The target is the PAC domain of WalK, a sensor protein kinase of Staphylococcus aureus.

Target sequence: LEDEFKLEEIQENNDSFLLDLNEEEGLIARVNFSTIVQETGFVTGYIAVLHDVTEQQQVERERRE

The starting binder is an antibody Fv, numbered sequentially along each of its heavy and light chains: VH: EVQLVQSGAEVKKPGSSVKVSCKASGYTLRYDADSWVRQAPGQGLEWMGEILPSYGTAYYAQKFQGRVTITADESTSTAYMELSSLRSEDTAVYYCARSNRLFFEIYYWGQGTLVTVSS VL: NFMLTQPHSVSESPGKTVTISCTRSSGSLFFPFVQWYQQRPGSAPTTVIYRGNQRPSGVPDRFSGSIDSSSNSASLTISGLKTEDEADYYCQSLEISLQGLVFGGGTKLTVL

Predicted complex (target, then binder):
């Protein structure tokens, strides 16, 4: 619910972190988190956007060898 | 960069009011807020409230509702915190701090203003 | 209304590692809504960790932050302790119902 809203505000922050969502399958997501801020500045909740970056992270690990 | 410079220390009597100023140099982003945080001697940090300069809206901690007023003067880039009906327990260092509403994080702290309430 | 609970004090020897906890009493503590501030006597606080695990410019990489969802807590870890790390440390998060900041009670770090 709160993690399904679209986030133009998160793009301005460029904040993200990586989450290992499924250790058994090696699924890795990049998560962008923020508050939901209305036009008045009032905050109503949180929003999280997840992107599957498993392939990207595996390529990056292999280059670090 | 933003710098926050606060007015000087004050000595007040119980029952009176104090108004502390906080002048910002630098720019204000859309979701920035000017927060006020106090610290009694030997005690922790206590959030009092904040004002959003871009919207003119102020929010207050419940403990201070009715006694604290936070305002801003955009023409001078100055925020003000006024605390009324002072008691000895209000003796503290009062900090202004620049925060944002996206993460509720503080970017910059003012130097602090000591307010002493004594008879 | 919730509280952020920190140990009142911690101590450790130079060169060692210390971890300071910050536990939220009710509701969830979400990464990245946790900040850590360092305060030396007579000085304003300064940020050492923001958004859960980020270091501002100038903060050494021996400072790190983490969040444990299962215990609903955040941690500040300082490795390679130096005497200059002796200070008070505060965690901070938000409370939407108050539209404002909530601080932990603070932890006095002593480096022996």
């Amino acid at each position: 619910l709160e993690d399904e809203f679209k986030l133009e505000e998160i793009q301005e922050n460029n904040d993200s972190f990586l989450l290992d969502l499924n250790e058994e399958e090696g699924l890795i997501a990049r998560v962008n988190f923020s508050t939901i801020v209305q036009e008045t500045g009032f905050v109503t909740g949180y929003i999280a956007v997840l992107h599957d970056v498993t392939e990207q992270q595996q390529v990056e690990r292999e280059r670090r060898e | 960069e933003v710098q926050l410079v606060q007015s000087g220390a004050e000595v007040k009597k119980p029952g009176s009011s104090v108004k502390v100023s906080c002048k910002a140099s630098g720019y204000t982003l859309r979701y920035d807020a000017d927060s006020w945080v106090r610290q009694a001697p030997g005690q922790g940090l206590e959030w009092m409230g904040e004002i959003l300069p871009s919207y003119g809206t102020a929010y207050y901690a419940q403990k201070f509702q009715g006694r604290v007023t936070i305002t801003a003067d955009e023409s001078t880039s100055t925020a003000y915190m006024e605390l009324s009906s002072l008691r000895s327990e209000d003796t503290a260092v009062y900090y202004c701090a620049r925060s944002n509403r996206l993460f509720f994080e503080i970017y910059y702290w003012g130097q602090g203003t000591l307010v002493t309430v004594s008879s | 209304n919730f509280m952020l609970t920190q140990p009142h004090s911690v101590s450790e020897s130079p060169g060692k590692t210390v971890t300071i906890s910050c536990t939220r009493s009710s509701g969830s503590l979400f990464f990245p809504f946790v900040q850590w501030y360092q305060q030396r006597p007579g000085s304003a606080p300064t940020t050492v960790i923001y958004r859960g695990n980020q270091r501002p410019s100038g903060v050494p990489d021996r400072f790190s932050g983490s969040i444990d969802s299962s215990s609903n807590s955040a941690s500040l870890t300082i490795s390679g302790l130096k005497t200059e790390d002796e200070a008070d440390y505060y965690c901070q998060s938000l409370e939407i119902s108050l539209q404002g900041l909530v601080f932990g009670g603070g932890t006095k770090l002593t480096v022996l």

The site spans several target strands and their loops. The strands offer the aromatic and aliphatic side chains of Phe17, Leu19, Phe33, Tyr46 and Ala48, and one loop adds Gly41, Phe42 and Val43. Glu9, Gln11, Asn13 and Asp15 form a more polar stretch. Nothing here draws on binding measurements, and every structure and effect is a prediction.

## Variant 1: light 30

The first variant has leucine in place of light Phe30, in CDR-L1. The starting design cannot be placed reliably on the target, so the phenylalanine has no assignable partners. The mutation is predicted to be neutral and is not kept. The placement remains uncertain, leaving no contacts to interpret.

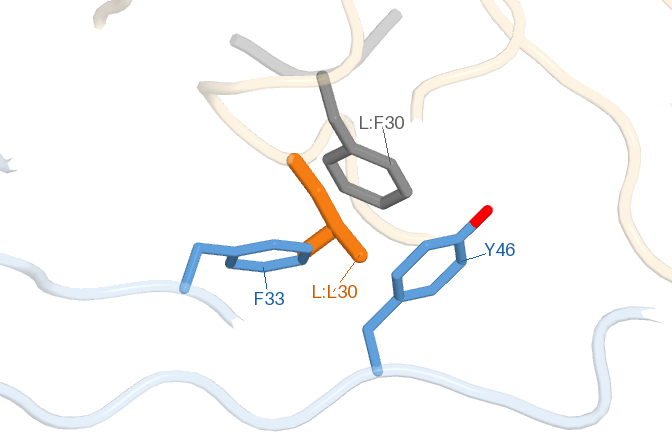
Leucine in place of light Phe30 is shown with target Phe33 and Tyr46, with the old side chain gray, the new one orange and target residues blue. Each close-up shows one of several predicted models, with close polar atoms joined by dashes; the text follows the consensus of the predictions, so the two can differ.

## Variant 2: light 96

Valine goes in place of light Ile96, in CDR-L3, whose partners are likewise unknown. The variant ranks about level with the start, which remains the running best. Shortening this branched side chain by a carbon leaves the binding mode unresolved.

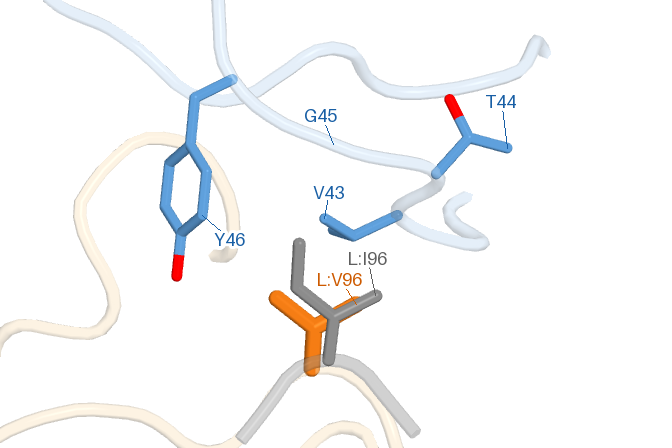
Valine in place of light Ile96 is shown with target Val43, Thr44, Gly45 and Tyr46.

## Variant 3: light 33

This variant puts proline in place of light Phe33, another CDR-L1 residue without defined contacts. Predicted binding is stronger, and this becomes the running best. The antibody now has a credible position, with light Pro33 against target Phe17 and Phe33. Proline's compact ring suits aromatic faces and restricts the backbone, so it may both fit this patch and help shape the loop.

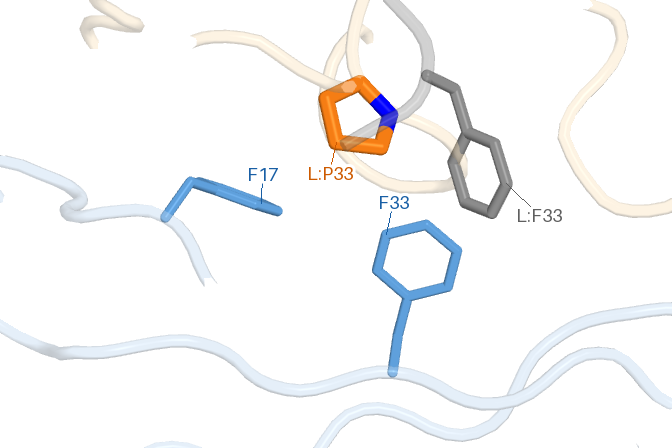
Proline in place of light Phe33 is shown with target Phe17 and Phe33, with the old binder laid onto the new pose.

## Variant 4: light 31 and 100

Leucine in place of light Phe31 comes with serine in place of light Gly100. The CDR-L1 phenylalanine rests on target Tyr46 and Ala48, while the CDR-L3 glycine has no lasting contact. Computed binding goes up, and both mutations are carried forward.

Light Leu31 keeps those partners and adds target Phe33, while light Ser100 also lacks a steady partner. Light Ile96 takes over from light Leu94 against target Tyr46. Leucine may fit among the aromatic rings better than phenylalanine, but an indirect contribution from serine cannot be excluded.

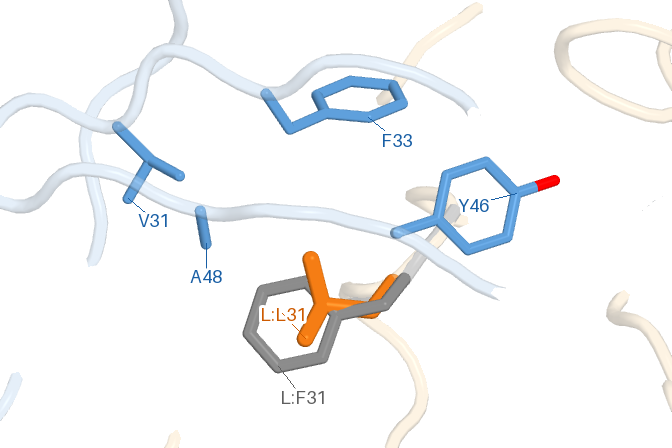
Leucine in place of light Phe31 is shown with target Val31, Phe33, Tyr46 and Ala48.

## Variant 5: heavy 29 and light 33

Phenylalanine goes in place of both heavy Leu29, a CDR-H1 residue with no regular target contact, and light Pro33, which lies against target Phe17 and Phe33. The variant ranks far lower and is dropped.

Heavy Phe29 finds no steady partner, and light Phe33 meets target Tyr46 as the antibody shifts. Heavy Arg30 and Tyr31 lose their bonds to target Glu9. Given variant 3, the loss of proline is the likely main cause.

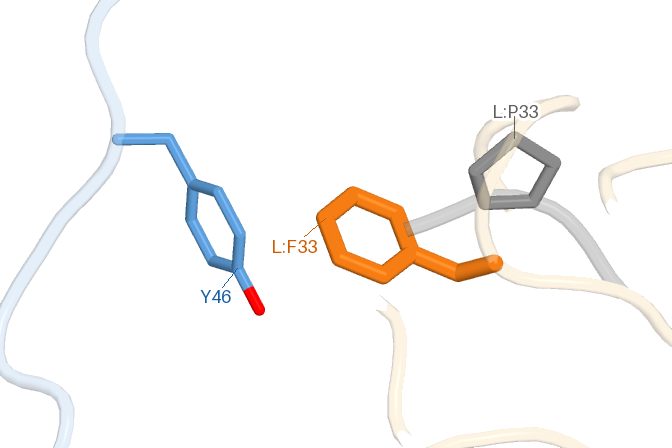
Phenylalanine in place of light Pro33 is shown with target Tyr46, with the old binder laid onto the new pose.

## Variant 6: light 51 and 53

CDR-L2 receives valine in place of light Arg51 and threonine in place of light Asn53. The arginine hydrogen-bonds to target Asn13 and forms a salt bridge with Asp15, and the asparagine lies on target Phe17. The pair is predicted to be beneficial and joins the running best.

Light Val51 sits against target Asp15 and Phe33, while light Thr53 only grazes target Ser16, Phe17 and Leu18. Light Gln54 gains a hydrogen bond to the backbone of target Ser16. Compact packing may be worth more here than a salt bridge that competes with water, though neither mutation is tested alone.

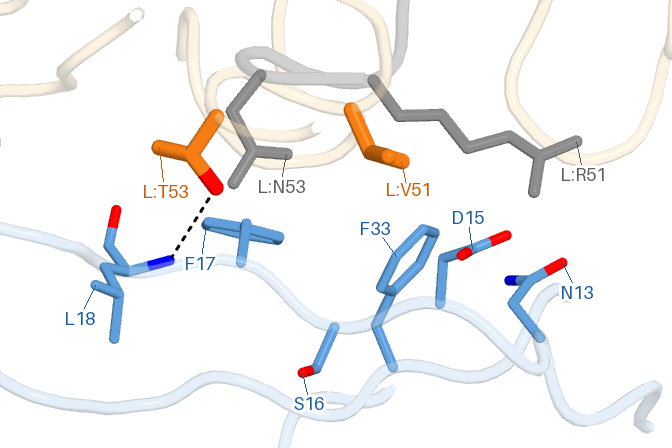
Valine in place of light Arg51 and threonine in place of light Asn53 are shown with target Asn13, Asp15, Ser16, Phe17, Leu18 and Phe33.

## Variant 7: light 53 and 99

Asparagine goes in place of both light Thr53, which skims target Ser16 to Leu18, and light Gln99. This CDR-L3 glutamine lies on target Phe42 and Val43 and hydrogen-bonds to the Val43 backbone. Predicted binding is much weaker, and neither mutation is kept.

Light Asn99 preserves those interactions, and light Asn53 remains peripheral. Farther away, heavy Arg30 loses its salt bridge and heavy Tyr31 leaves target Gln11. The local contacts do not explain so large a drop.

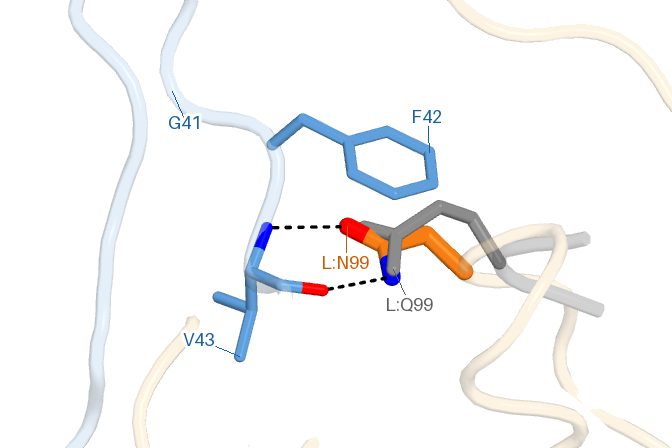
Asparagine in place of light Gln99 is shown with target Gly41, Phe42 and Val43.

## Variant 8: light 30 and 53

Methionine in place of light Phe30 is paired with isoleucine in place of light Thr53. The phenylalanine covers target Phe17 and Leu19, while the threonine makes only glancing contact nearby. Computed binding goes down sharply, so the running best stands.

Light Met30 keeps the same partners, and light Ile53 settles against target Phe17 and Leu18. Added hydrophobic contact is evidently not enough. Flexible methionine may be a poor substitute for a flat ring, but isoleucine could also be responsible.

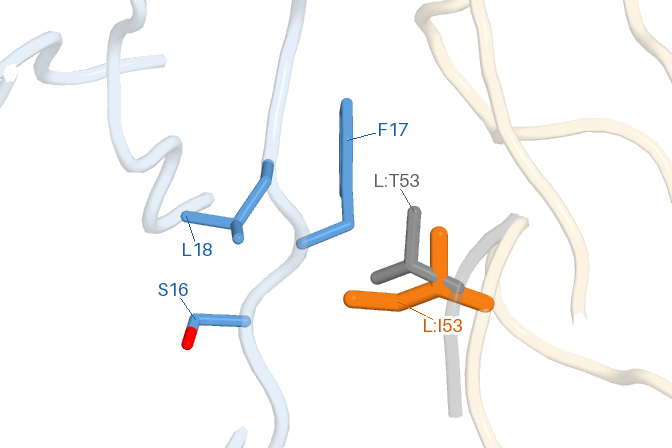
Isoleucine in place of light Thr53 is shown with target Ser16, Phe17 and Leu18.

## Variant 9: light 30

Leucine in place of light Phe30 is tried alone again, now that the ring rests on target Phe17 and Leu19. The mutation is predicted to be strongly deleterious and is discarded.

Leucine scarcely reaches either residue, and heavy Arg30 and Tyr31 lose their respective bonds to target Glu9 and Gln11. The broad ring probably helps hold the whole antibody in position. The neutral result in variant 1 may reflect the lack of a settled interface to disrupt.

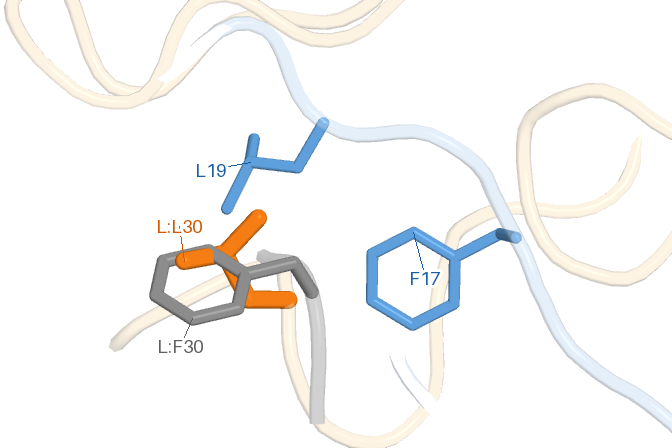
Leucine in place of light Phe30 is shown with target Phe17 and Leu19.

## Variant 10: light 51 and 99

This variant has arginine in place of light Val51, which touches target Asp15 and Phe33, and asparagine in place of light Gln99, which engages target Phe42 and Val43. It ranks lower and is set aside.

Light Arg51 restores the salt bridge to target Asp15 but misses Phe33, while light Asn99 keeps the glutamine's contacts. Light Phe30 loses target Phe17, and light Leu31 loses target Tyr46 and Ala48. The charge pair seems not to repay this lost packing, whichever mutation causes it.

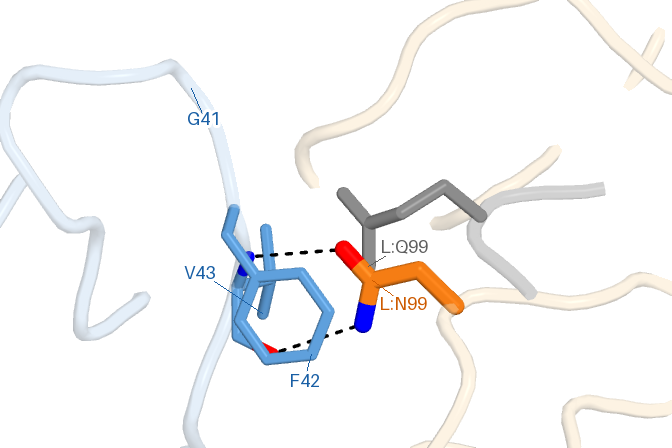
Asparagine in place of light Gln99 is shown with target Gly41, Phe42 and Val43.

## Variant 11: heavy 30 and light 96

Lysine in place of heavy Arg30 accompanies phenylalanine in place of light Ile96. The arginine pairs with target Glu9, and the isoleucine contacts target Val43 and Tyr46. Predicted binding is far weaker, leaving the running best unchanged.

Lysine keeps the salt bridge, and light Phe96 spreads across target Val43 to Tyr46. However, the backbone of heavy Leu102 loses its hydrogen bond to target Thr35. The bulkier ring may displace neighboring loops, though its effect cannot be separated from the lysine's.

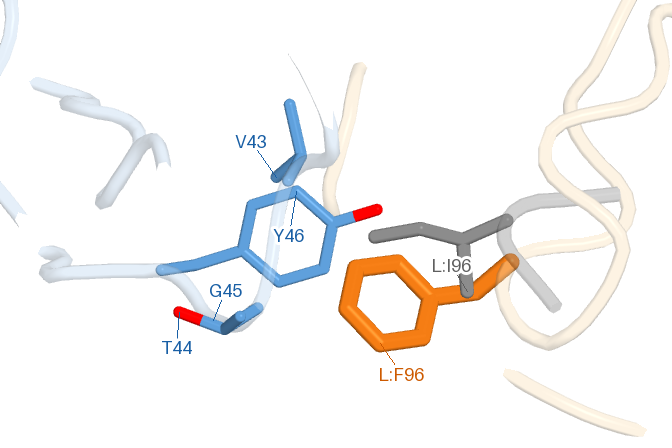
Phenylalanine in place of light Ile96 is shown with target Val43, Thr44, Gly45 and Tyr46.

## Variant 12: heavy 101 and light 31

Isoleucine goes in place of both heavy Arg101 and light Leu31. The CDR-H3 arginine hydrogen-bonds to the backbone of target Gly41, and the leucine nestles against target Phe33, Tyr46 and Ala48. The variant ranks far lower and is not retained.

The complex no longer has a dependable arrangement. Isoleucine cannot supply arginine's side-chain hydrogen bond and branches closer to the backbone than leucine, so either change could be disruptive.

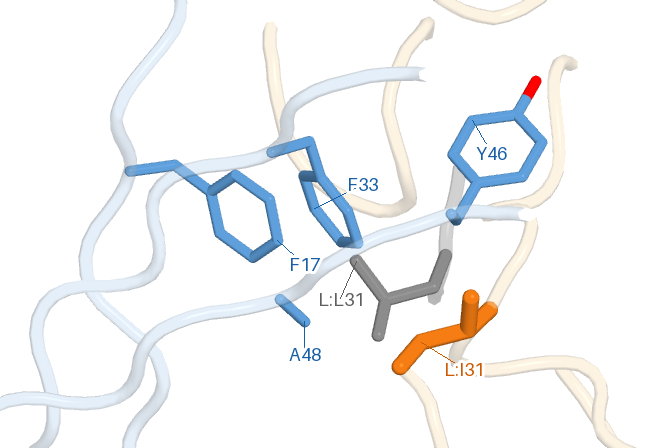
Isoleucine in place of light Leu31 is shown with target Phe17, Phe33, Tyr46 and Ala48.

## Variant 13: heavy 55 and light 30

Phenylalanine in place of heavy Tyr55 is combined with leucine in place of light Phe30. The CDR-H2 tyrosine lies along target Glu39, Thr40 and Gly41, and the light-chain ring covers target Phe17 and Leu19. Computed binding goes down steeply, and both mutations are dropped.

Heavy Phe55 retains the tyrosine's partners, whereas light Leu30 moves to target Leu21. Variant 9 suggests that the leucine could account for the loss, so the value of the tyrosine hydroxyl remains unknown.

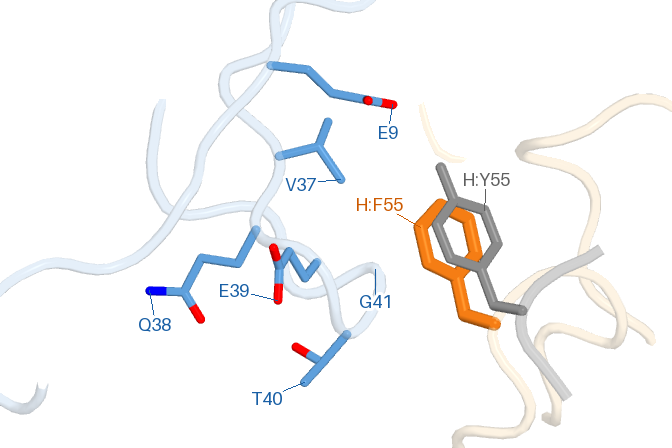
Phenylalanine in place of heavy Tyr55 is shown with target Glu9 and Val37 through Gly41.

## Variant 14: light 54

Glutamate goes in place of light Gln54, which hydrogen-bonds to the backbone of target Ser16. The change is predicted to be neutral and is not adopted. Light Glu54 loses that bond and only brushes target Ser16, Phe17 and Arg30. The bond probably contributes little, or new heavy-chain contacts with target Thr40 and Phe42 offset its loss.

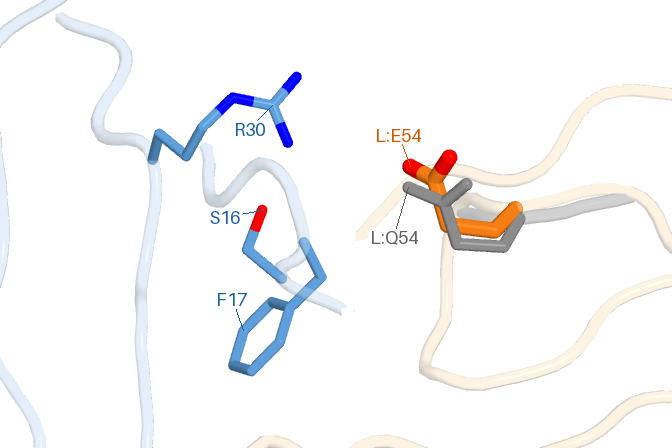
Glutamate in place of light Gln54 is shown with target Ser16, Phe17 and Arg30.

## Variant 15: heavy 55 and light 54

Arginine in place of heavy Tyr55 comes with tyrosine in place of light Gln54. The old residues contact target Glu39 to Gly41 and the target Ser16 backbone, respectively. Predicted binding is much weaker, and the running best holds.

Light Tyr54 keeps the hydrogen bond and leans on target Asp15 and Ser16, but heavy Arg55 hardly meets target Glu39 and Thr40. Losing the ring along this loop is a plausible cause, despite arginine's complementary charge, although the mutations are not separated.

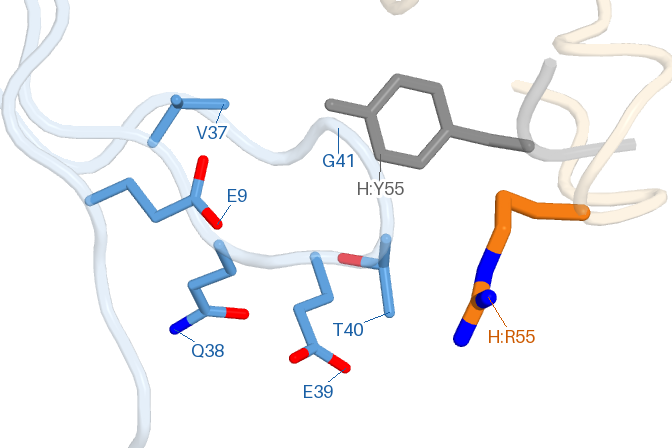
Arginine in place of heavy Tyr55 is shown with target Glu9 and Val37 through Gly41.

## Variant 16: light 33 and 53

Phenylalanine in place of light Pro33 is paired with asparagine in place of light Thr53. The proline rests on target Phe17 and Phe33, and the threonine skims target Ser16 to Leu18. The pair ranks far lower and is rejected.

As in variant 5, the antibody shifts, light Phe33 lands on target Tyr46, and heavy Arg30 loses its salt bridge. Light Asn53 makes faint contact with target Leu18 to Asp20. The repeated pattern points to the missing proline.

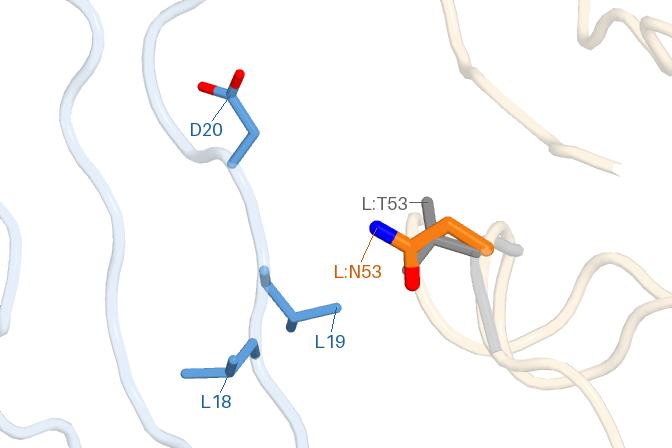
Asparagine in place of light Thr53 is shown with target Leu18, Leu19 and Asp20, with the old binder laid onto the new pose.

## The resulting design

Variant 6 is the overall best: VH: EVQLVQSGAEVKKPGSSVKVSCKASGYTLRYDADSWVRQAPGQGLEWMGEILPSYGTAYYAQKFQGRVTITADESTSTAYMELSSLRSEDTAVYYCARSNRLFFEIYYWGQGTLVTVSS VL: NFMLTQPHSVSESPGKTVTISCTRSSGSLFLPPVQWYQQRPGSAPTTVIYVGTQRPSGVPDRFSGSIDSSSNSASLTISGLKTEDEADYYCQSLEISLQSLVFGGGTKLTVL

It carries light Leu31, Pro33, Val51, Thr53 and Ser100, with the heavy chain unchanged. It ranks far higher than the start, and its interface is predicted with moderate confidence.

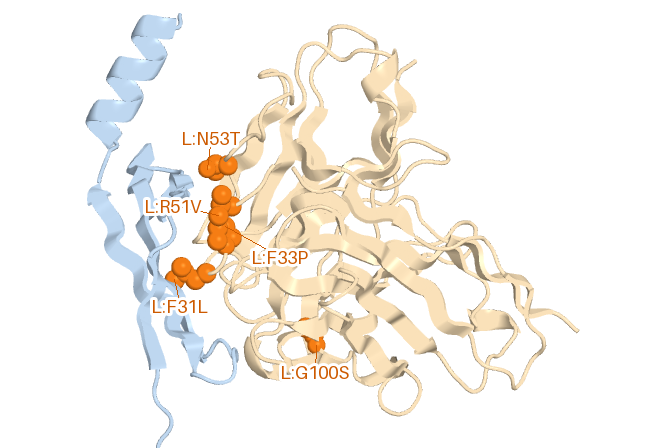
The final complex is shown with the target pale blue, the binder pale orange and the side chains that differ from the start as orange spheres.

## What the target wants

The predictions favor a CDR-L1 closely fitted to the target's hydrophobic strands. The firmest evidence supports an aromatic ring at light 30, over target Phe17 and Leu19, and proline at light 33, against target Phe17 and Phe33. Paired mutations also suggest leucine at light 31 and a small hydrophobic residue at light 51, both reaching target Phe33, along with threonine at light 53.

Around this core, light Ile96 and Gln99 and heavy Tyr55 and Arg101 grip the target from Glu39 to Tyr46, while heavy Arg30 and Tyr31 supply polar partners for target Glu9 and Gln11. Heavy Leu102 and the light framework residues Ile67 and Ser69 add backbone hydrogen bonds. These interactions seem worth preserving, though their individual weights are unknown. Light 54 appears more tolerant.

The predictions disfavor leucine at light 30, phenylalanine at light 33 and, less certainly, arginine at light 51 or heavy 55 and extra bulk at light 96. They favor keeping the fit across both chains over gaining a local contact or charge pair at its expense.